Nanobody substitutions against a bacterial archease domain-containing protein

Target, a bacterial archease domain-containing protein: MSANIEPIDHDADAGFEITADSLPELFRAAALGMLDIILDRRKLESRTTRLVAVENESADLLLVDFLSEILSVVQGDRFGMFDIEMGEVTEKLAIAEVSGQRGIPMDAVKTEIKQVTYHQLKTEKNKTGQWVARVIFDL

Starting nanobody binder, numbered sequentially rather than by an antibody scheme: EVQLVESGGGVVQPGGSLRLSCVASRILTDENEMAWYRQTPGNQRDWLATINGRGKPYYADSVKGRFTVSRDNAKNTVYLQMNSLRPEDTALYYCRDVNDNYWGQGTLVTVSS

Predicted starting complex, target first:
Amino acid sequence: MSANIEPIDHDADAGFEITADSLPELFRAAALGMLDIILDRRKLESRTTRLVAVENESADLLLVDFLSEILSVVQGDRFGMFDIEMGEVTEKLAIAEVSGQRGIPMDAVKTEIKQVTYHQLKTEKNKTGQWVARVIFDL
Amino acid sequence: EVQLVESGGGVVQPGGSLRLSCVASRILTDENEMAWYRQTPGNQRDWLATINGRGKPYYADSVKGRFTVSRDNAKNTVYLQMNSLRPEDTALYYCRDVNDNYWGQGTLVTVSS
């Protein structure tokens, strides 16, 4: 088991907590969790790849930047994102290859996320050495 | 089909510099994301640097501050300026078009005294 994701029940917002054995697994699980809120990935194909790269000073800020960049690619560039493969991930750098298709079919759109928030943001190692993150989205 | 040709490799002493070039067989635009990797025998290819379509670079920690990636779309070329070279930088260096997943054949860099 490399990552576990648990939804957080929040009024008009959405979110989840993630426990993962490594930072790459944590980041991938967070991004796929966010994608599943906004897209029905079963209706997409992997035809092309893009790079997503972010840098920041801490794992918390890095995760927000990473998810915000993914969100921008999907909603801003209208990229039908199918899958994510993590490259190098440290507490200050995250690189990923995101695969999918140009354009998003109308029937693949589920929910629009307004932004990735800093609300209750947490990214840290727990006592068993696993990475734990909490992320809340503004719908 | 896109061809990528790396050049500029060679033998250099520790502390030296080399500039690698990667020439693409088609016009590079702001839709082309380009990257540099390297590989030593028996290991997977290691990511070194990426330059996105708008020219923003990202670097692996192992080369940050020593390597600079740049692009000249008018010449269909991506560059890797390598400074302060170390013996552990000895490798076969590859250029990659990430969007369409094309790789060059590589250019060898050897850093030895």

All structures and binding effects described here were computed, and none was measured.

Step 1. T50W, in the binder's CDR2, left the modelled interface essentially unchanged. The threonine had touched only target L51, whereas the indole also reached A53 and I95. Binder D61 gained a backbone hydrogen bond to target E88, and binder V98 met target T49 and R50. The extra contacts brought no clear benefit, so the starting design remained the parent sequence.

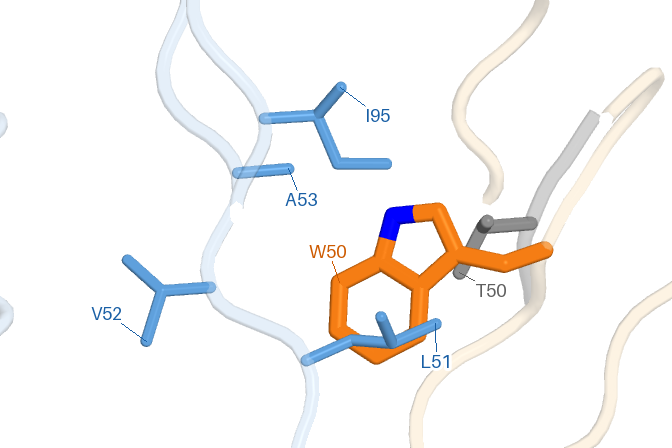
T50W beside target L51, V52, A53 and I95, with the old side chain in gray, the new one in orange and target residues in blue. Throughout, dashed lines are the polar contacts of just the one model drawn; the text goes by what most predictions agree on, which may be fewer bonds.

Step 2. With R96Y+N99R, both in CDR3, the modelled interface deteriorated sharply. Binder R96 had formed a salt bridge with target E97, and binder N99 had hydrogen-bonded to target T48 and T49, partly backbone to backbone. The variant could not be placed reliably on the target. Tyrosine lacks the charge for that bridge and arginine is much longer than asparagine, so either substitution could have been responsible. Neither was kept.

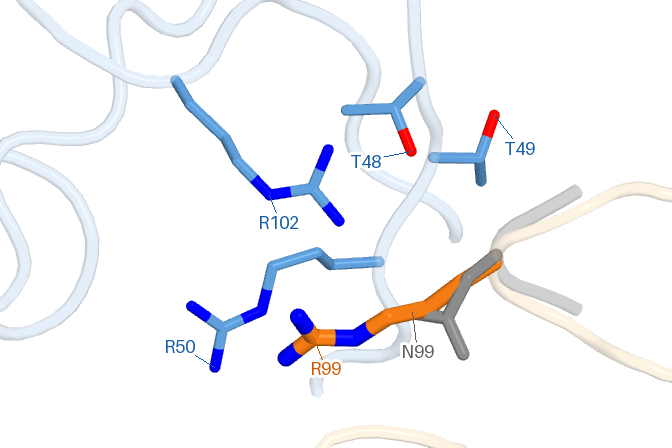
N99R overlaid on the parent complex, near target T48, T49, R50 and R102.

Step 3. R96G alone caused a large deterioration of the modelled interface and was discarded. Glycine removed the side chain that had paired with target E97, and no dependable binding arrangement emerged. This suggested that the arginine mattered in its own right, through its salt bridge or perhaps by supporting the base of CDR3.

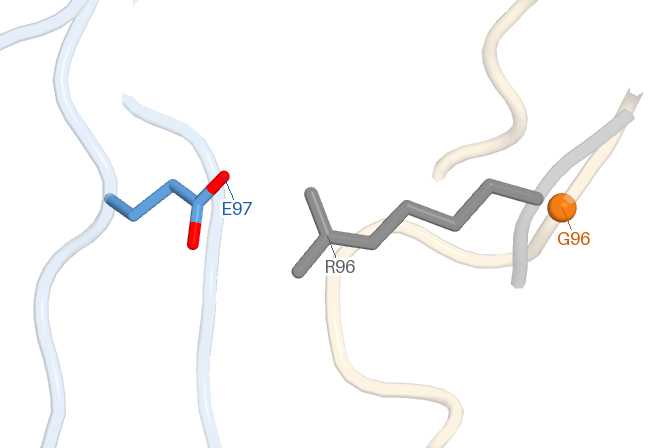
R96G superimposed on the parent complex, with target E97.

Step 4. The modelled interface improved with E33D in CDR1. The glutamate had made a salt bridge with target R50, hydrogen-bonded to the backbone of target L51 and rested against that leucine. Aspartate, with the same charge but one methylene fewer, retained only the packing. A shorter side chain may have fitted more easily, but the contacts did not explain the gain. This variant became the parent sequence.

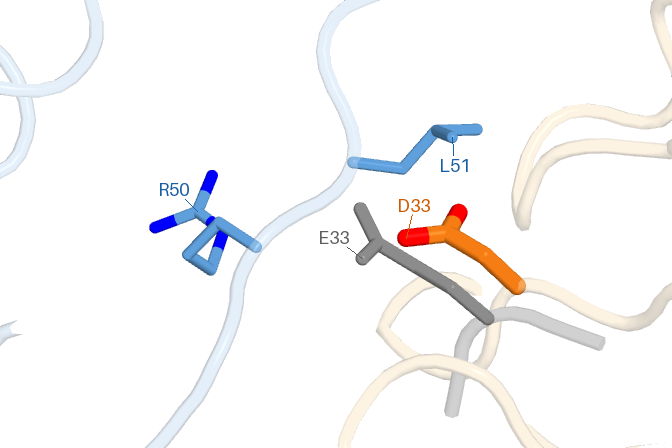
E33D next to target R50 and L51.

Step 5. D33I+Y58F made the modelled interface much worse. Binder D33 had lain against target L51. In CDR2, binder Y58 had hydrogen-bonded to the backbone of target A53 while contacting A53, V54, E55 and L93. The substitutions removed a charge and a hydroxyl group, and the variant had no trustworthy placement. Their effects could not be separated, and both were dropped.

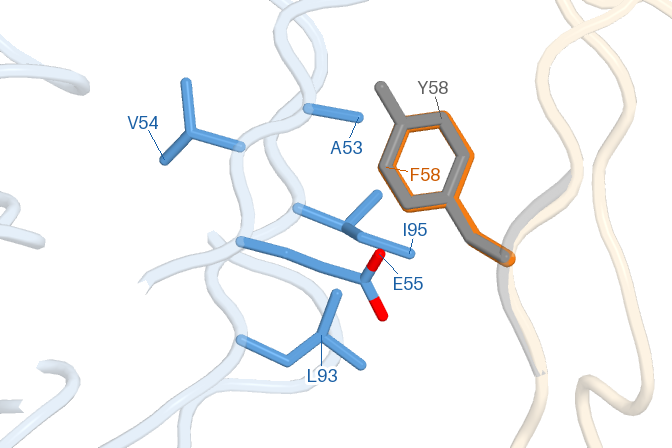
Y58F laid over the parent complex, with target A53, V54, E55, L93 and I95.

Step 6. After P57V+N99Y, the modelled interface deteriorated severely, and the parent sequence stood. Binder P57 had no persistent target contact, while N99 had hydrogen-bonded to the backbone of target T49. The variant's position on the target was uncertain. A bulky ring could have disturbed the CDR3 contact, or losing the rigid proline could have altered the shape of CDR2.

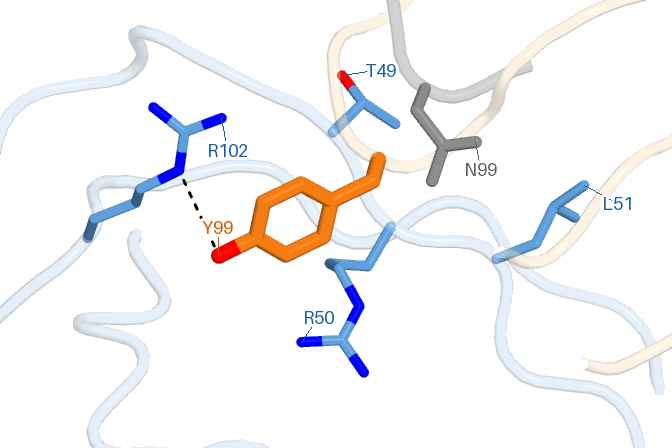
N99Y near target T49, R50, L51 and R102.

Step 7. T50W, now in the D33 background, worsened the modelled interface and was not retained. The tryptophan extended the threonine's contact with target L51 to I95, A96 and E97, but binder Y58 lost its hydrogen bond to the backbone of target A53. The large ring may have covered more surface at the expense of a neighbour's geometry. Comparison with step 1 suggested that its effect depended on the surrounding sequence.

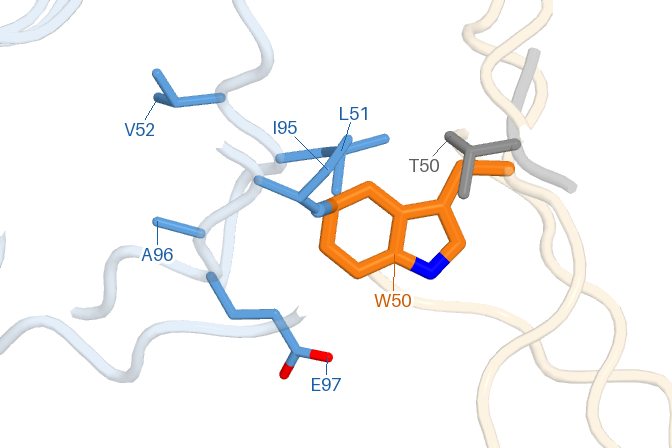
T50W with target L51, V52, I95, A96 and E97.

Step 8. Y59F in CDR2 made no appreciable difference to the modelled interface. Both rings only grazed target L93, so the hydroxyl appeared to contribute little at this peripheral position. The parent sequence kept its tyrosine.

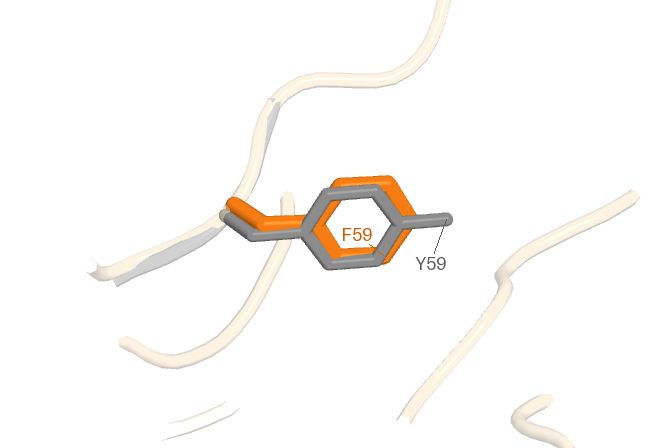
Y59F, with no target residue near enough to be drawn.

Step 9. The modelled interface held roughly steady with E31R, a charge reversal in CDR1. The glutamate had formed a salt bridge with target R102, whereas the arginine found no lasting partner. The bridge therefore seemed dispensable, as ion pairs exposed to water often are. The substitution was not carried forward.

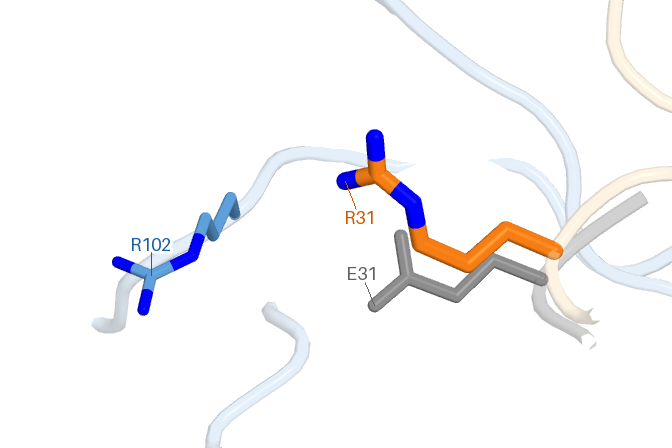
E31R and target R102.

Step 10. N99P+D100N in CDR3 led to a marked deterioration of the modelled interface. Binder N99 had hydrogen-bonded to the backbone of target T49, and the proline made a backbone hydrogen bond to T48 instead. Binder D100 had brushed target T48, while N100 had no steady contact. Elsewhere, binder D33 gained a hydrogen bond to the backbone of target L51. Proline has neither a backbone NH nor a side-chain amide, which plausibly cost the T49 bonds, although D100N may have contributed to the decline. The pair was rejected.

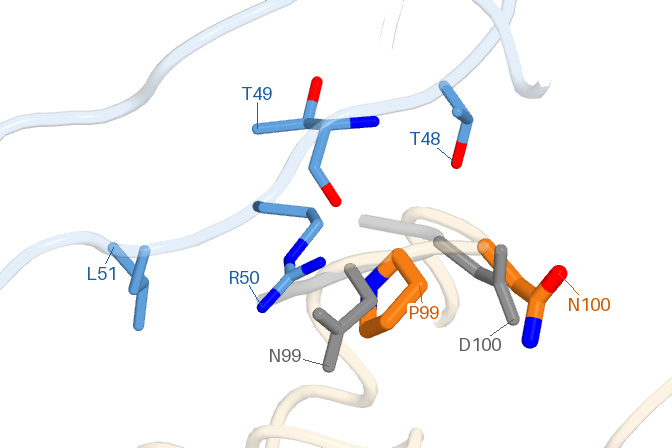
N99P+D100N beside target T48, T49, R50 and L51.

Step 11. With R54N+Y58L in CDR2, the modelled interface deteriorated greatly, leaving the parent sequence in place. Binder R54 had made no stable target contact, whereas Y58 had lain along target A53 to E55 and against L93. No reliable complex was predicted. Leucine offers neither the flat ring nor the hydroxyl, making Y58L the likelier cause, though it was not tested alone.

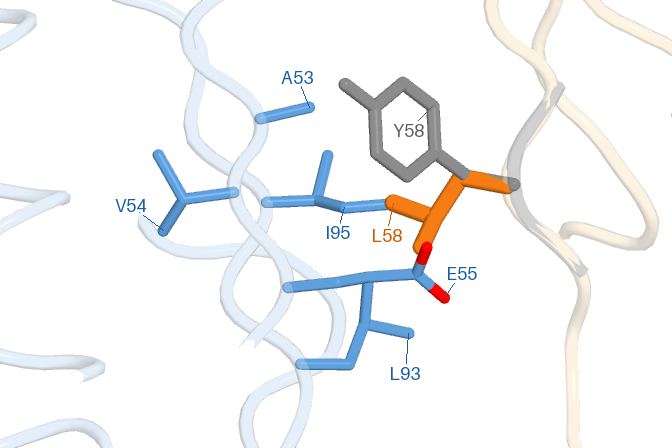
Y58L superimposed on the parent complex, near target A53, V54, E55, L93 and I95.

Step 12. Y59Q worsened the modelled interface and was set aside. Like the tyrosine, the glutamine only skimmed target L93, and binder D33 gained a hydrogen bond to the backbone of target L51. These contacts did not account for the decline. Since phenylalanine had been tolerated, an aromatic ring here may have supported the binder's own structure.

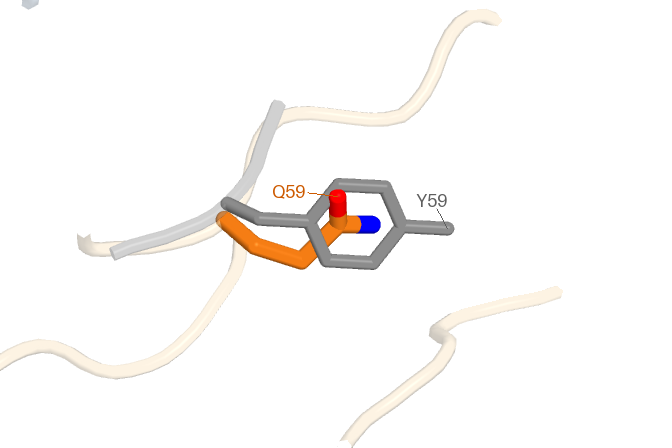
Y59Q, shown without target residues because none lies close enough.

Step 13. T50W+N52I in CDR2 improved the modelled interface. The threonine had contacted target L51, and the asparagine had scarcely reached it. Now W50 covered target L51, I95 and A96, while I52 sat against L51, V52 and A53, matching nonpolar side chains to a largely nonpolar strand surface. Binder D33 gained a hydrogen bond to the backbone of target L51, and binder K56 a salt bridge with target E55. Binder W47 exchanged packing against target E88 for a hydrogen bond, and binder V98 lost contact with target E97.

T50W alone had harmed the same parent sequence in step 7, so adding N52I made the difference, though whether isoleucine needed the tryptophan was untested. Both were carried forward.

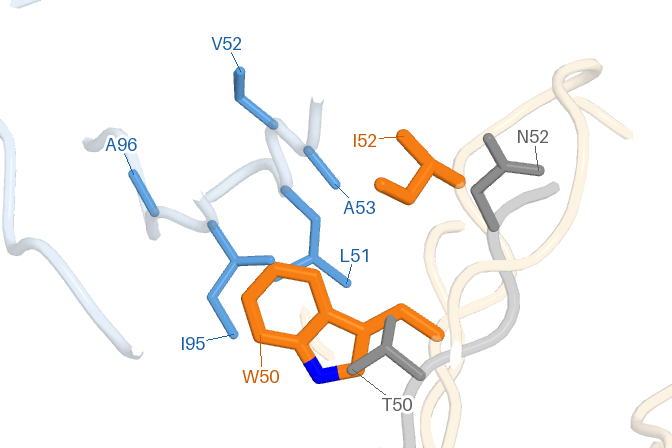
T50W+N52I against target L51, V52, A53, I95 and A96.

Step 14. The modelled interface deteriorated steeply with R96K+V98I in CDR3. Lysine preserved the salt bridge with target E97, and isoleucine touched target T49 and L51 as valine had. Binder I52 lost contact with target V52, but so small a change hardly explained the result. The shape of arginine's guanidinium group may have mattered, or the larger isoleucine may have crowded the site. Neither substitution was adopted.

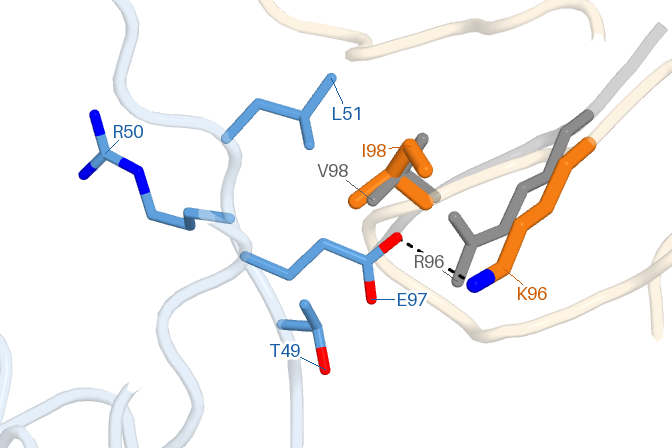
R96K+V98I with target T49, R50, L51 and E97.

Step 15. V98A improved the modelled interface and entered the parent sequence. The valine had contacted target T49 and L51, whereas alanine touched only L51. A gain with less contact suggested that a small side chain let CDR3 settle more comfortably against the strand. This was consistent with crowding in step 14, without establishing it.

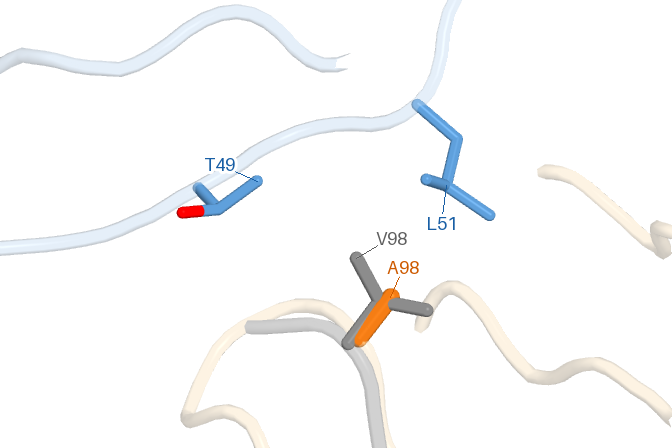
V98A beside target T49 and L51.

Step 16. D33F produced a large deterioration of the modelled interface and was rejected. The aspartate had rested against target L51 and hydrogen-bonded to its backbone, and with phenylalanine the binder could not be positioned with confidence. Together with the results for glutamate and, less directly, isoleucine, this suggested a preference for a short polar side chain.

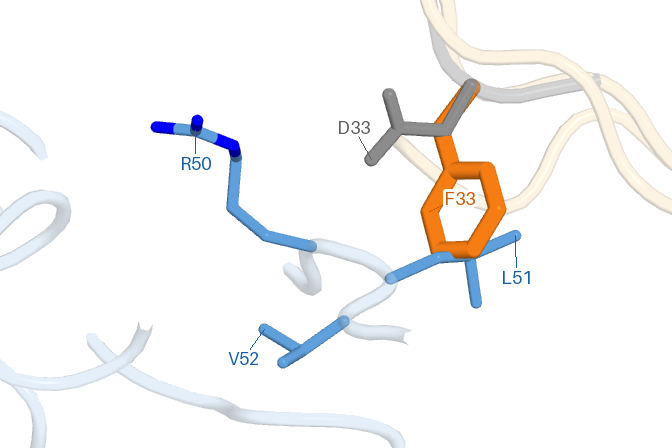
D33F overlaid on the parent complex, near target R50, L51 and V52.

The best design came from step 15 and carried E33D+T50W+N52I+V98A. Its interface was predicted with confidence and was far better than that of the starting design.

Final binder sequence: EVQLVESGGGVVQPGGSLRLSCVASRILTDENDMAWYRQTPGNQRDWLAWIIGRGKPYYADSVKGRFTVSRDNAKNTVYLQMNSLRPEDTALYYCRDANDNYWGQGTLVTVSS

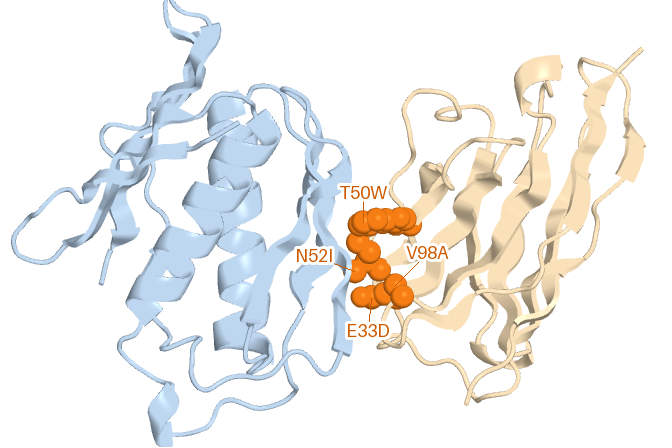
The whole final complex, with the target in pale blue, the binder in pale orange and side chains that differ from the start as orange spheres.

The predictions favored a binder that covered the target's strand surface around L51, A53 and I95 with nonpolar side chains. Binder W50 and I52 did this together, with W47 against target L93 and I95. Small residues were favored next to target L51: aspartate at binder position 33, bonding to the backbone, and alanine at 98.

Around this patch, the predictions favored keeping binder R96 opposite target E97, N99 along target T48 and T49, and Y58 along target A53 to E55. Only R96 was tested alone, so the evidence for the other two was weaker. Binder K56 and K64 paired with target E55, while binder D61 remained near the like-charged target E88, but none of these binder positions was varied. Position 59 did best with an aromatic ring, and the charge at 31 mattered little.

The predictions argued against a bulky hydrophobic residue at binder position 33, replacing R96, disturbing the backbone hydrogen bonds at 58 and 99, and introducing W50 alongside D33 without I52. Fit appeared to matter more than added contact, since both E33D and V98A improved the modelled interface while giving contacts up.